# Tuning a nanobody against an FtsK gamma domain protein

The target is an FtsK gamma domain-containing protein from Candidatus Saccharibacteria, possibly just one domain of it: MVAQPVQLDGKGGVVMDLSEGGDDKFKDAVRVVVERRKASTSMLQTRLGIGYQRAARIIEEMEERGIIGPQNGSKPRDVLISSPEELDELLAES

The starting nanobody is: QVQLQESGGGLVQAGGSLRLSCTASGRLFRFYAMGWFRQAPGKEREFVATVQWTNGSTDYADSVKGRFTISRDNAKNTVYLQMNSLKPEDTAVYYCAALDPLRPLRPSNFQYWGQGTQVTVSS

Modelled complex:
């Protein structure tokens, strides 16, 4: 029995767990970022009707999961999923 | 939409080493978190190791820490499990698994599974 899968707590490893009260806007946010080719907190605030801290946490999680590139000074972050179609393929959606 | 195939299993004496490989189909491999799981006869499948989506953090079951190392090579669409200091208790079928980057990293969320490779550790 695996009694304590501590990696699911989120304290030592960073995984947004939507099923355990993670951010329910995360998938919507990823789709907006991929469609707009832009990963910015202000855009997520406006498009999703969320506050700054929530948008910032979502952006940080996208970077950790390889959806967007790292912060690059004043330059835009790279959006690493190339299209909405590629996102659908990752999610096995049609 | 990823197909996984394990290899490298076999019979090895206690204290020995094996390296498992898992190759994946598709051009989107780099976006998946990868993991190894194992199942001994009559037991439930258990978590062994994960490597996160971006060549990032690794995590291990307590029973294998310090002995097993997970790694990935995105250019080759391959994830590895280096198993050192093997014990008879490590005898199991080992499965490679993958998880898309929009799901939480939990053992129960892994979506795609290989067919497994047998590892047998004799005393």
């Amino acid at each position: 029995m695996v009694a304590q899968p501590v990696q699911l707590d989120g304290k030592g490893g960073v995984v947004m767990d939507l099923s355990e009260g993670g951010d329910d806007k995360f998938k919507d946010a990823v789709r907006v970022v991929v469609e707009r080719r832009k990963a910015s907190t202000s855009m997520l605030q406006t498009r999703l009707g969320i506050g700054y801290q929530r948008a910032a946490r979502i952006i940080e999680e996208m970077e950790e999961r390889g959806i967007i590139g790292p912060q690059n000074g004043s330059k835009p972050r790279d959006v690493l999923i190339s299209s909405p179609e590629e996102l659908d393929e990752l999610l096995a959606e049609s | 939409q990823v197909q996984l195939q394990e290899s490298g299993g076999g019979l090895v004496q206690a204290g020995g080493s094996l390296r498992l490989s898992c190759t994946a189909s598709g051009r989107l491999f780099r976006f998946y978190a990868m993991g190894w799981f194992r199942q001994a006869p009559g037991k439930e499948r258990e978590f062994v190791a994960t490597v996160q989506w971006t060549n990032g953090s690794t995590d291990y079951a307590d029973s294998v820490k310090g002995r097993f190392t997970i790694s990935r090579d995105n250019a080759k669409n391959t994830v590895y499990l280096q198993m050192n200091s093997l014990k008879p208790e490590d005898t199991a079928v080992y499965y490679c698994a993958a998880l898309d980057p929009l799901r939480p990293l939990r053992p129960s969320n892994f979506q795609y599974w290989g067919q497994g490779t047998q590892v047998t550790v004799s005393s």

Numbering is sequential along each chain, with no antibody scheme, and residues belong to the nanobody unless marked as the target's.

At the outset, the CDR1 loop meets a target helix: Arg27 forms salt bridges with target Glu86 and Glu89, while Leu28, Phe31 and Tyr32 gather around target Leu90. CDR2 lies against target Glu64 and Arg65. In CDR3, the backbones of Pro101 and Arg103 hydrogen-bond to target Arg65, and Leu102 rests among target Phe26, Lys27, Val30 and Leu91.

All structures and outcomes here are computed rather than measured, reflecting how a prediction model rates each interface. Each step starts from the baseline, the best design so far.

## Step 1: Glu100, Ser104, Phe112

Q: What happens in CDR3 with glutamate in place of Asp100, serine in place of Pro104 and phenylalanine in place of Tyr112?

A: The variant scores far below the baseline and has no reliable pose. The old residues only graze the target, so contacts explain little. Losing proline's rigidity may loosen the loop.

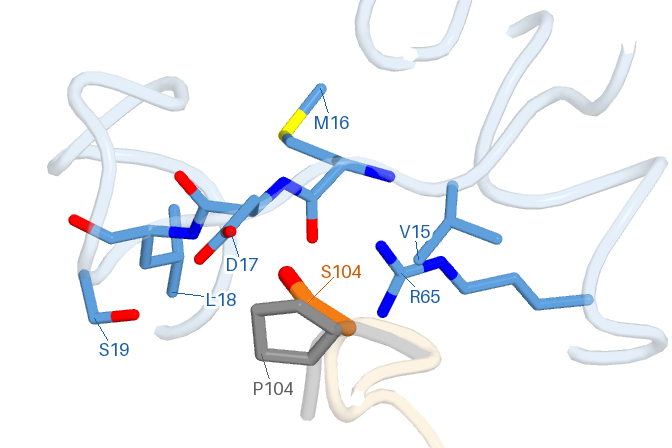
Serine (orange) in place of Pro104 (gray), overlaid on the earlier pose near target Leu18, Ser19 and Arg65 (blue). Here and below, any dashes link polar atoms that lie close in one sampled model; a bond that most other predictions lack is treated as absent in the text.

## Step 2: Lys103, Gly105

Q: How does CDR3 take lysine in place of Arg103 and glycine in place of Leu105?

A: It scores far below the baseline, with no dependable placement. Arg103 bonds to target Arg65 through its backbone, which lysine shares, and Leu105 has no lasting contact. Glycine's flexibility is a possible cause.

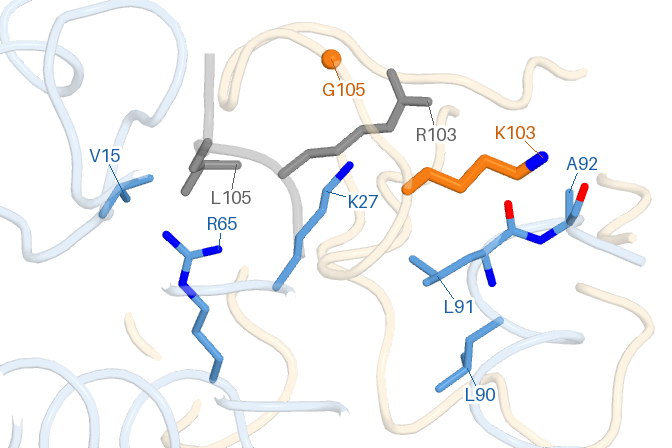
Lys103 and Gly105, overlaid on the earlier pose with target Lys27, Arg65 and Leu91.

## Step 3: Trp104, Ile105

Q: What about tryptophan in place of Pro104 and isoleucine in place of Leu105, both in CDR3?

A: This pair scores below the baseline. Trp104 reaches target Gly22 and Asp23, but the nanobody shifts, parting Arg27 from target Glu86, Phe31 from target Leu80 and Tyr32 from target Leu90. The new packing apparently fails to compensate.

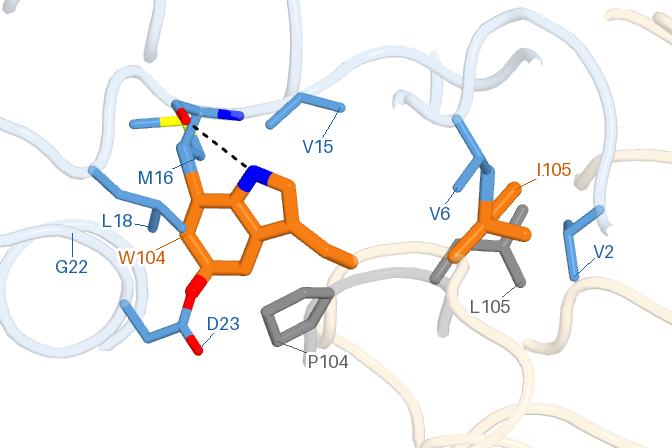
Trp104 and Ile105 with target Val6, Gly22 and Asp23.

## Step 4: Ile31, Thr106

Q: What follows from isoleucine in place of Phe31 in CDR1 and threonine in place of Arg106 in CDR3?

A: The result scores below the baseline, and its pose is uncertain. Phe31 covers target Leu80, Ile81 and Leu90, while Arg106 pairs with target Asp17. The shorter replacements may not reach these partners.

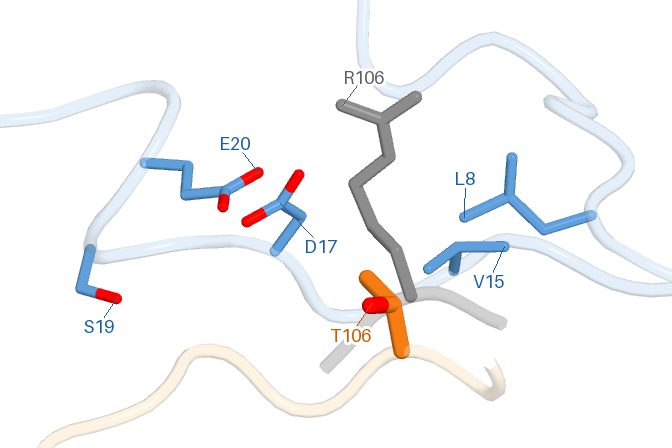
Threonine in place of Arg106, with target Asp17 and Glu20.

## Step 5: Val32, Val105

Q: How does valine fare in place of both Tyr32 in CDR1 and Leu105 in CDR3?

A: It scores far below the baseline, and no clear pose emerges. Only Tyr32 has a steady partner to lose, target Leu90, which small, branched valine may be unable to cover.

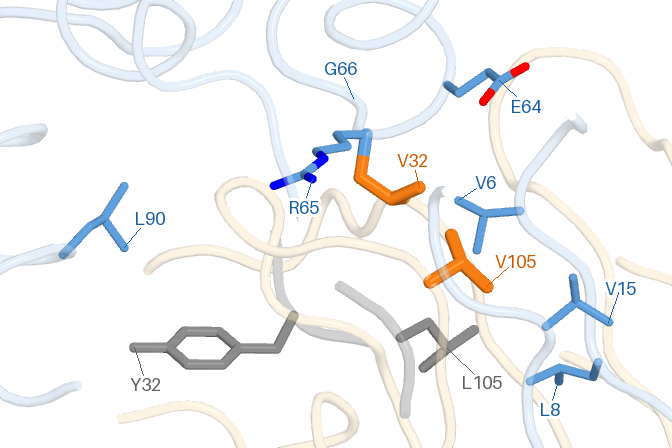
Val32 and Val105 with target Val15, Arg65 and Leu90.

## Step 6: Leu31, Leu101, Gly103

Q: What comes of leucine in place of Phe31 (CDR1) and Pro101 (CDR3), with glycine in place of Arg103?

A: The trio scores far below the baseline and cannot be placed reliably. Pro101 and Arg103 both present their backbones to target Arg65, so removing a proline and adding a glycine may unsettle that geometry.

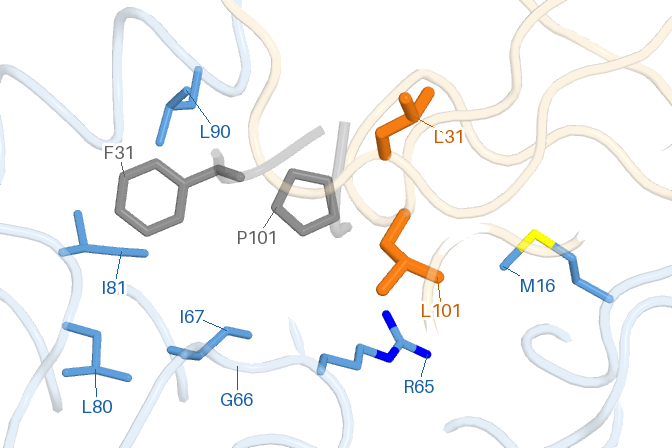
Leu31 and Leu101 with target Arg65, Ile67, Leu80 and Leu90.

## Step 7: Ile31, Ala101, Tyr106

Q: And isoleucine in place of Phe31, alanine in place of Pro101 and tyrosine in place of Arg106, in those same loops?

A: These also score far below the baseline, leaving the pose unresolved. Packing on target Leu80 and Ile67 and the salt bridge to target Asp17 are all at stake, so no single cause stands out.

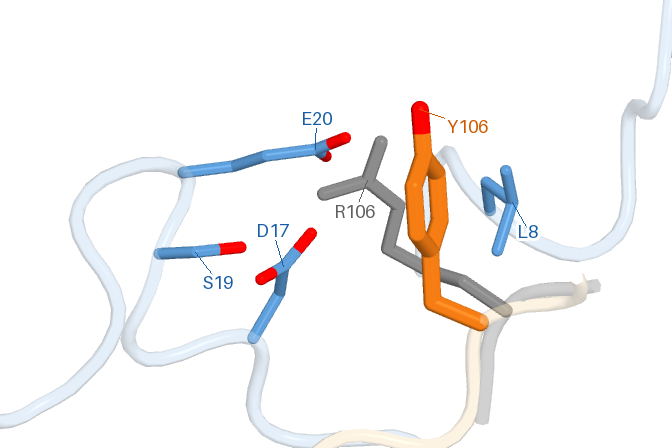
Tyr106, overlaid on the earlier pose with target Asp17 and Glu20.

## Step 8: Lys27, Asp32, Ser112

Q: What if CDR1 has lysine in place of Arg27 and aspartate in place of Tyr32, and CDR3 serine in place of Tyr112?

A: That design scores far below the baseline, without a trustworthy pose. Lysine keeps the positive charge facing target Glu86 and Glu89, but aspartate plausibly suits neither those acids nor hydrophobic target Leu90.

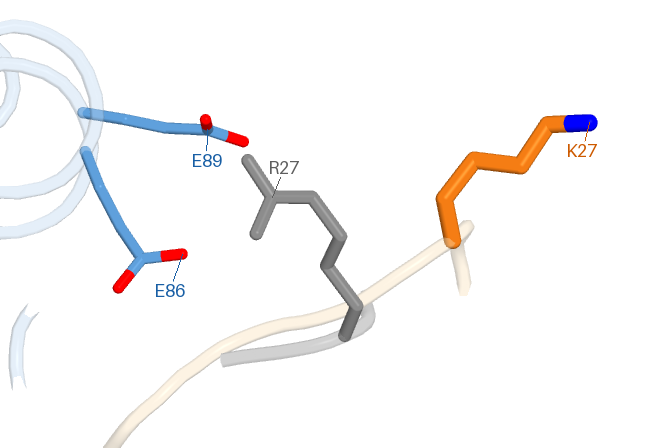
Lys27, overlaid on the earlier pose with target Glu86 and Glu89.

## Step 9: Ser32, Tyr52, Gln104

Q: How about one replacement per CDR: serine in place of Tyr32, tyrosine in place of Gln52 and glutamine in place of Pro104?

A: Together they score far below the baseline, and placement is uncertain. Gln52 and Pro104 only brush the target. Losing the ring against target Leu90, or proline's stiffness, could matter.

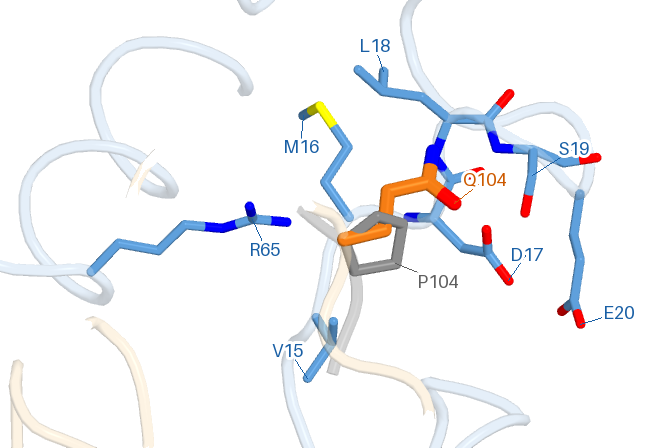
Gln104, overlaid on the earlier pose with target Leu18, Ser19 and Arg65.

## Step 10: Glu53, Tyr100

Q: What results from glutamate in place of Trp53 in CDR2 and tyrosine in place of Asp100 in CDR3?

A: The variant scores below the baseline, which is still the starting design. Glu53 adds a salt bridge to target Arg65, but in the shifted pose Pro101 loses its backbone bond to that arginine. Some CDR1 packing on target Leu80 and Leu90 also goes.

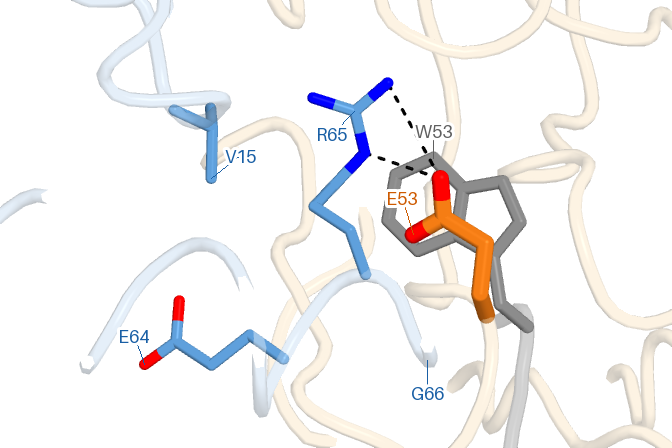
Glutamate in place of Trp53, with target Glu64 and Arg65.

## Step 11: Asn100, His106

Q: How does CDR3 take asparagine in place of Asp100 and histidine in place of Arg106?

A: The pair scores far above the baseline and becomes the new one. Where aspartate hardly makes contact, Asn100 hydrogen-bonds to the backbone of target Leu90 and rests against target Ser94. Its neutral amide can donate a hydrogen bond, which may suit this acidic helix end.

His106 gives up the salt bridge to target Asp17 but stays against target Glu20. As the pose shifts, Arg30 pairs with target Glu86. Neither replacement can be credited alone.

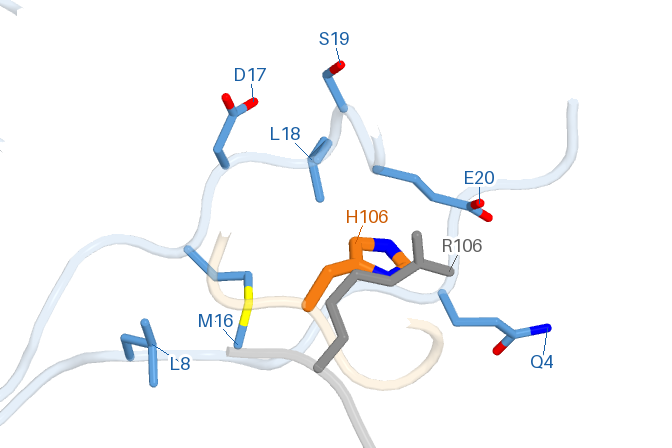
Histidine in place of Arg106, with target Asp17 and Glu20.

## Step 12: Phe55, Thr101

Q: What about phenylalanine in place of Asn55 in CDR2 and threonine in place of Pro101 in CDR3?

A: This scores far below the new baseline, with no settled pose. Asn55 only skims target Glu64, whereas Pro101 engages target Arg65 and Leu90, making the lost proline the likelier cause.

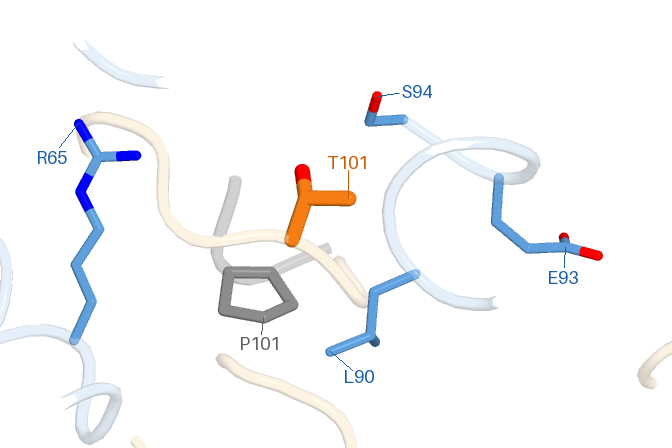
Thr101, overlaid on the earlier pose with target Arg65 and Leu90.

## Step 13: Glu31, Asn57, Ser102

Q: What happens across the three CDRs with glutamate in place of Phe31, asparagine in place of Ser57 and serine in place of Leu102?

A: The design scores far below the baseline and lacks a reliable placement. Phe31 covers target Leu80 and Ile81 beside target Glu86, and Leu102 meets target Val30, Leu90 and Leu91. Polar replacements probably suit these largely oily patches poorly.

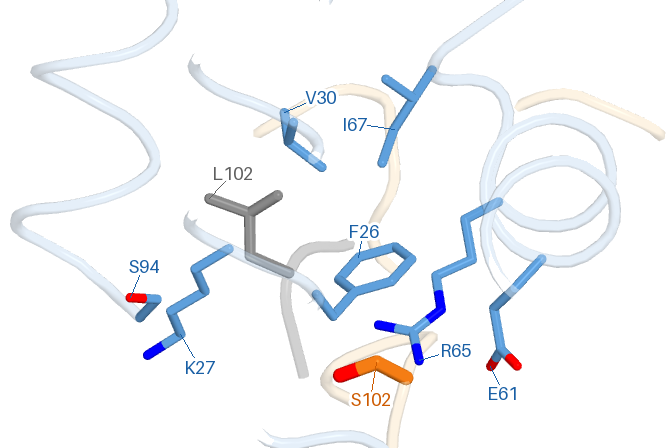
Ser102, overlaid on the earlier pose with target Phe26, Val30 and Ile67.

## Step 14: Ala105, Tyr109

Q: What do alanine in place of Leu105 and tyrosine in place of Asn109 do in CDR3?

A: They score about level with the baseline and are not kept. The pose shifts, position 105 remains marginal, and Asn109's hydrogen bond to the backbone of target Glu20 disappears, suggesting that it is dispensable.

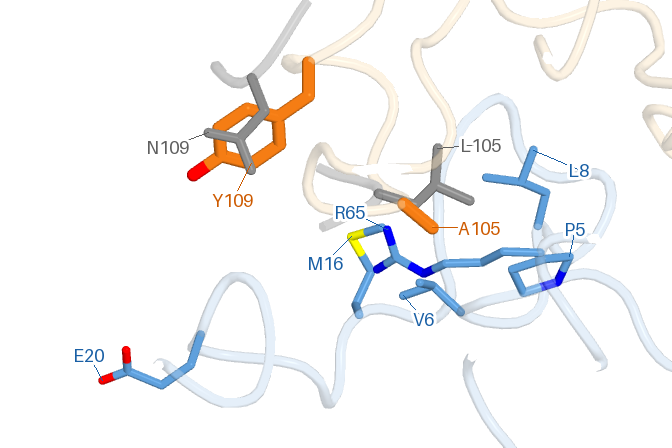
Ala105 and Tyr109 with target Leu8, Glu20 and Arg65.

## Step 15: Val28, Phe103

Q: How do valine in place of Leu28 in CDR1 and phenylalanine in place of Arg103 in CDR3 fare?

A: They score below the baseline, although both keep their partners. Elsewhere, Gln111 loses a hydrogen bond to target Glu93 while Gln52 gains one to target Glu64, among other trades. The contacts offer no clear explanation.

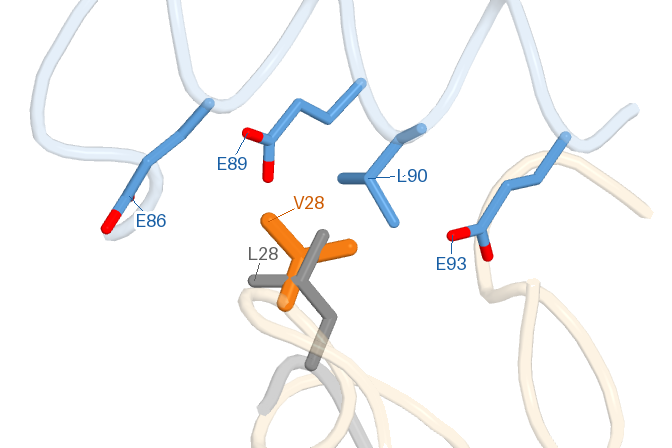
Valine in place of Leu28, with target Glu86, Glu89 and Leu90.

## Step 16: Lys27, Leu31, Leu55

Q: What follows from lysine in place of Arg27 (CDR1), with leucine in place of Phe31 (CDR1) and Asn55 (CDR2)?

A: The combination scores above the baseline, and all three are carried forward. Lys27 keeps the salt bridge to target Glu89 and also lies against it. Leu31 retains target Leu80 and Leu90, while Leu55 lightly approaches the target loop around Gly66.

The shifted pose brings Tyr32 back to target Leu90 and Thr54 onto target Leu80, though Arg30 loses its salt bridge. The gain may reflect a better overall fit.

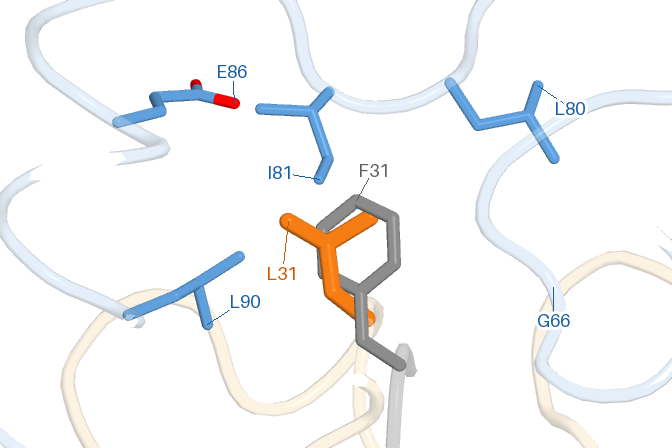
Leucine in place of Phe31, with target Leu80, Ile81 and Leu90.

## Step 17: Phe32, Pro109

Q: What about phenylalanine in place of Tyr32 in CDR1 and proline in place of Asn109 in CDR3?

A: This variant scores far below the baseline. Phe32 still meets target Leu90 and Arg30 gains polar contacts, but Leu102 loses its backbone bond to target Arg65 and its packing against target Leu87 and Ser94. Either the missing hydroxyl or proline's constraint could drive the shift.

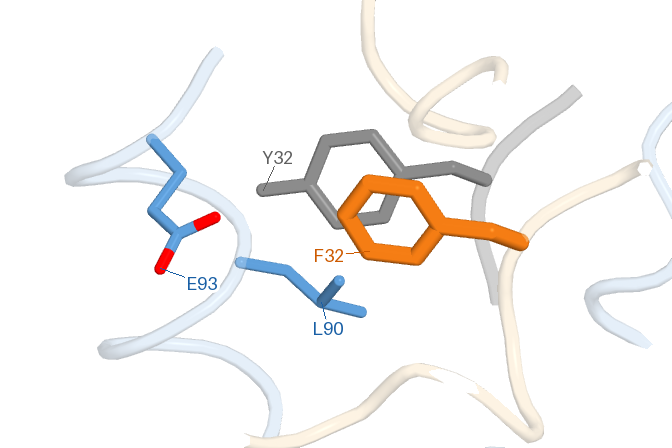
Phenylalanine in place of Tyr32, with target Leu90 and Glu93.

## Step 18: Trp32, Ile105

Q: And tryptophan in place of Tyr32 in CDR1, with isoleucine in place of Leu105 in CDR3?

A: The pair scores below the baseline. Trp32 only grazes target Leu90, and position 105 moves from target Met16 to target Arg65 as the pose changes. The larger ring may fit less well.

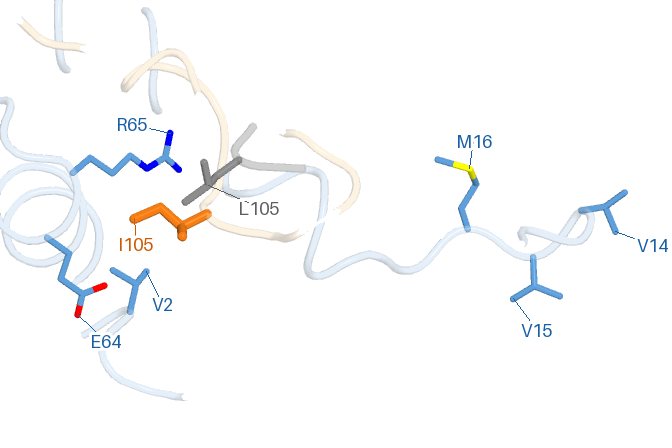
Isoleucine in place of Leu105, with target Met16, Glu64 and Arg65.

## Step 19: Ile34, Val52

Q: What comes of isoleucine in place of Met34 in CDR1 and valine in place of Gln52 in CDR2?

A: The design scores above the baseline, and both are kept. Val52 gives up glutamine's hydrogen bond to the backbone of target Glu64, while Thr54 gains one to the backbone of target Gly66. The smaller side chain may let CDR2 resettle. Position 34 makes no lasting contact, so any contribution is probably indirect.

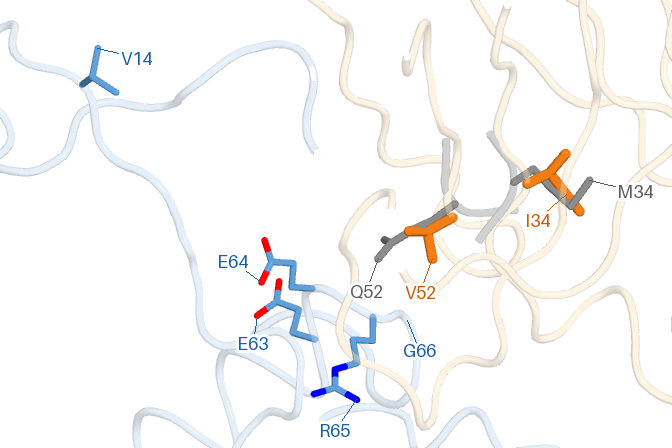
Ile34 and Val52 with target Glu64, Arg65 and Gly66.

## The resulting design

The best design comes from step 19: QVQLQESGGGLVQAGGSLRLSCTASGKLFRLYAIGWFRQAPGKEREFVATVVWTLGSTDYADSVKGRFTISRDNAKNTVYLQMNSLKPEDTAVYYCAALNPLRPLHPSNFQYWGQGTQVTVSS

It carries Lys27, Leu31, Ile34, Val52, Leu55, Asn100 and His106. It scores far above the start, and its interface is predicted with confidence.

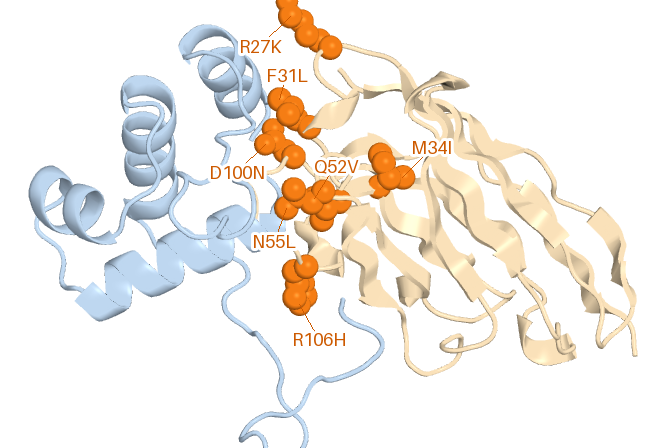
The whole final complex, with the target pale blue, the nanobody pale orange and the changed side chains as orange spheres.

## What this target wants

The predictions favor a CDR3 that spans target Arg65 and the hydrophobic patch beside it. The backbones of Pro101, Leu102 and Arg103 bond to that arginine, while Leu102's nonpolar side chain meets target Val30, Leu87, Leu90 and Leu91. A neutral amide at 100, introduced alongside His106, bonds to the backbone of target Leu90. Gln111 and Tyr112 add hydrogen bonds to target Glu93.

In CDR1, they favor a positive charge at 27 facing target Glu89, with leucine at 28 and tyrosine at 32 against target Leu90. Position 31 need not be aromatic. In CDR2, the favored arrangement has compact Val52, with Thr54 and nonpolar Leu55 meeting target Gly66 and Leu80.

The predictions argue against replacing Tyr32, Pro101, Arg103 or Pro104, adding glycine to this stretch of CDR3, or making positions 31 and 102 polar. An extra salt bridge does not ensure stronger predicted binding. Because every step combines replacements, these preferences remain inferences about individual positions.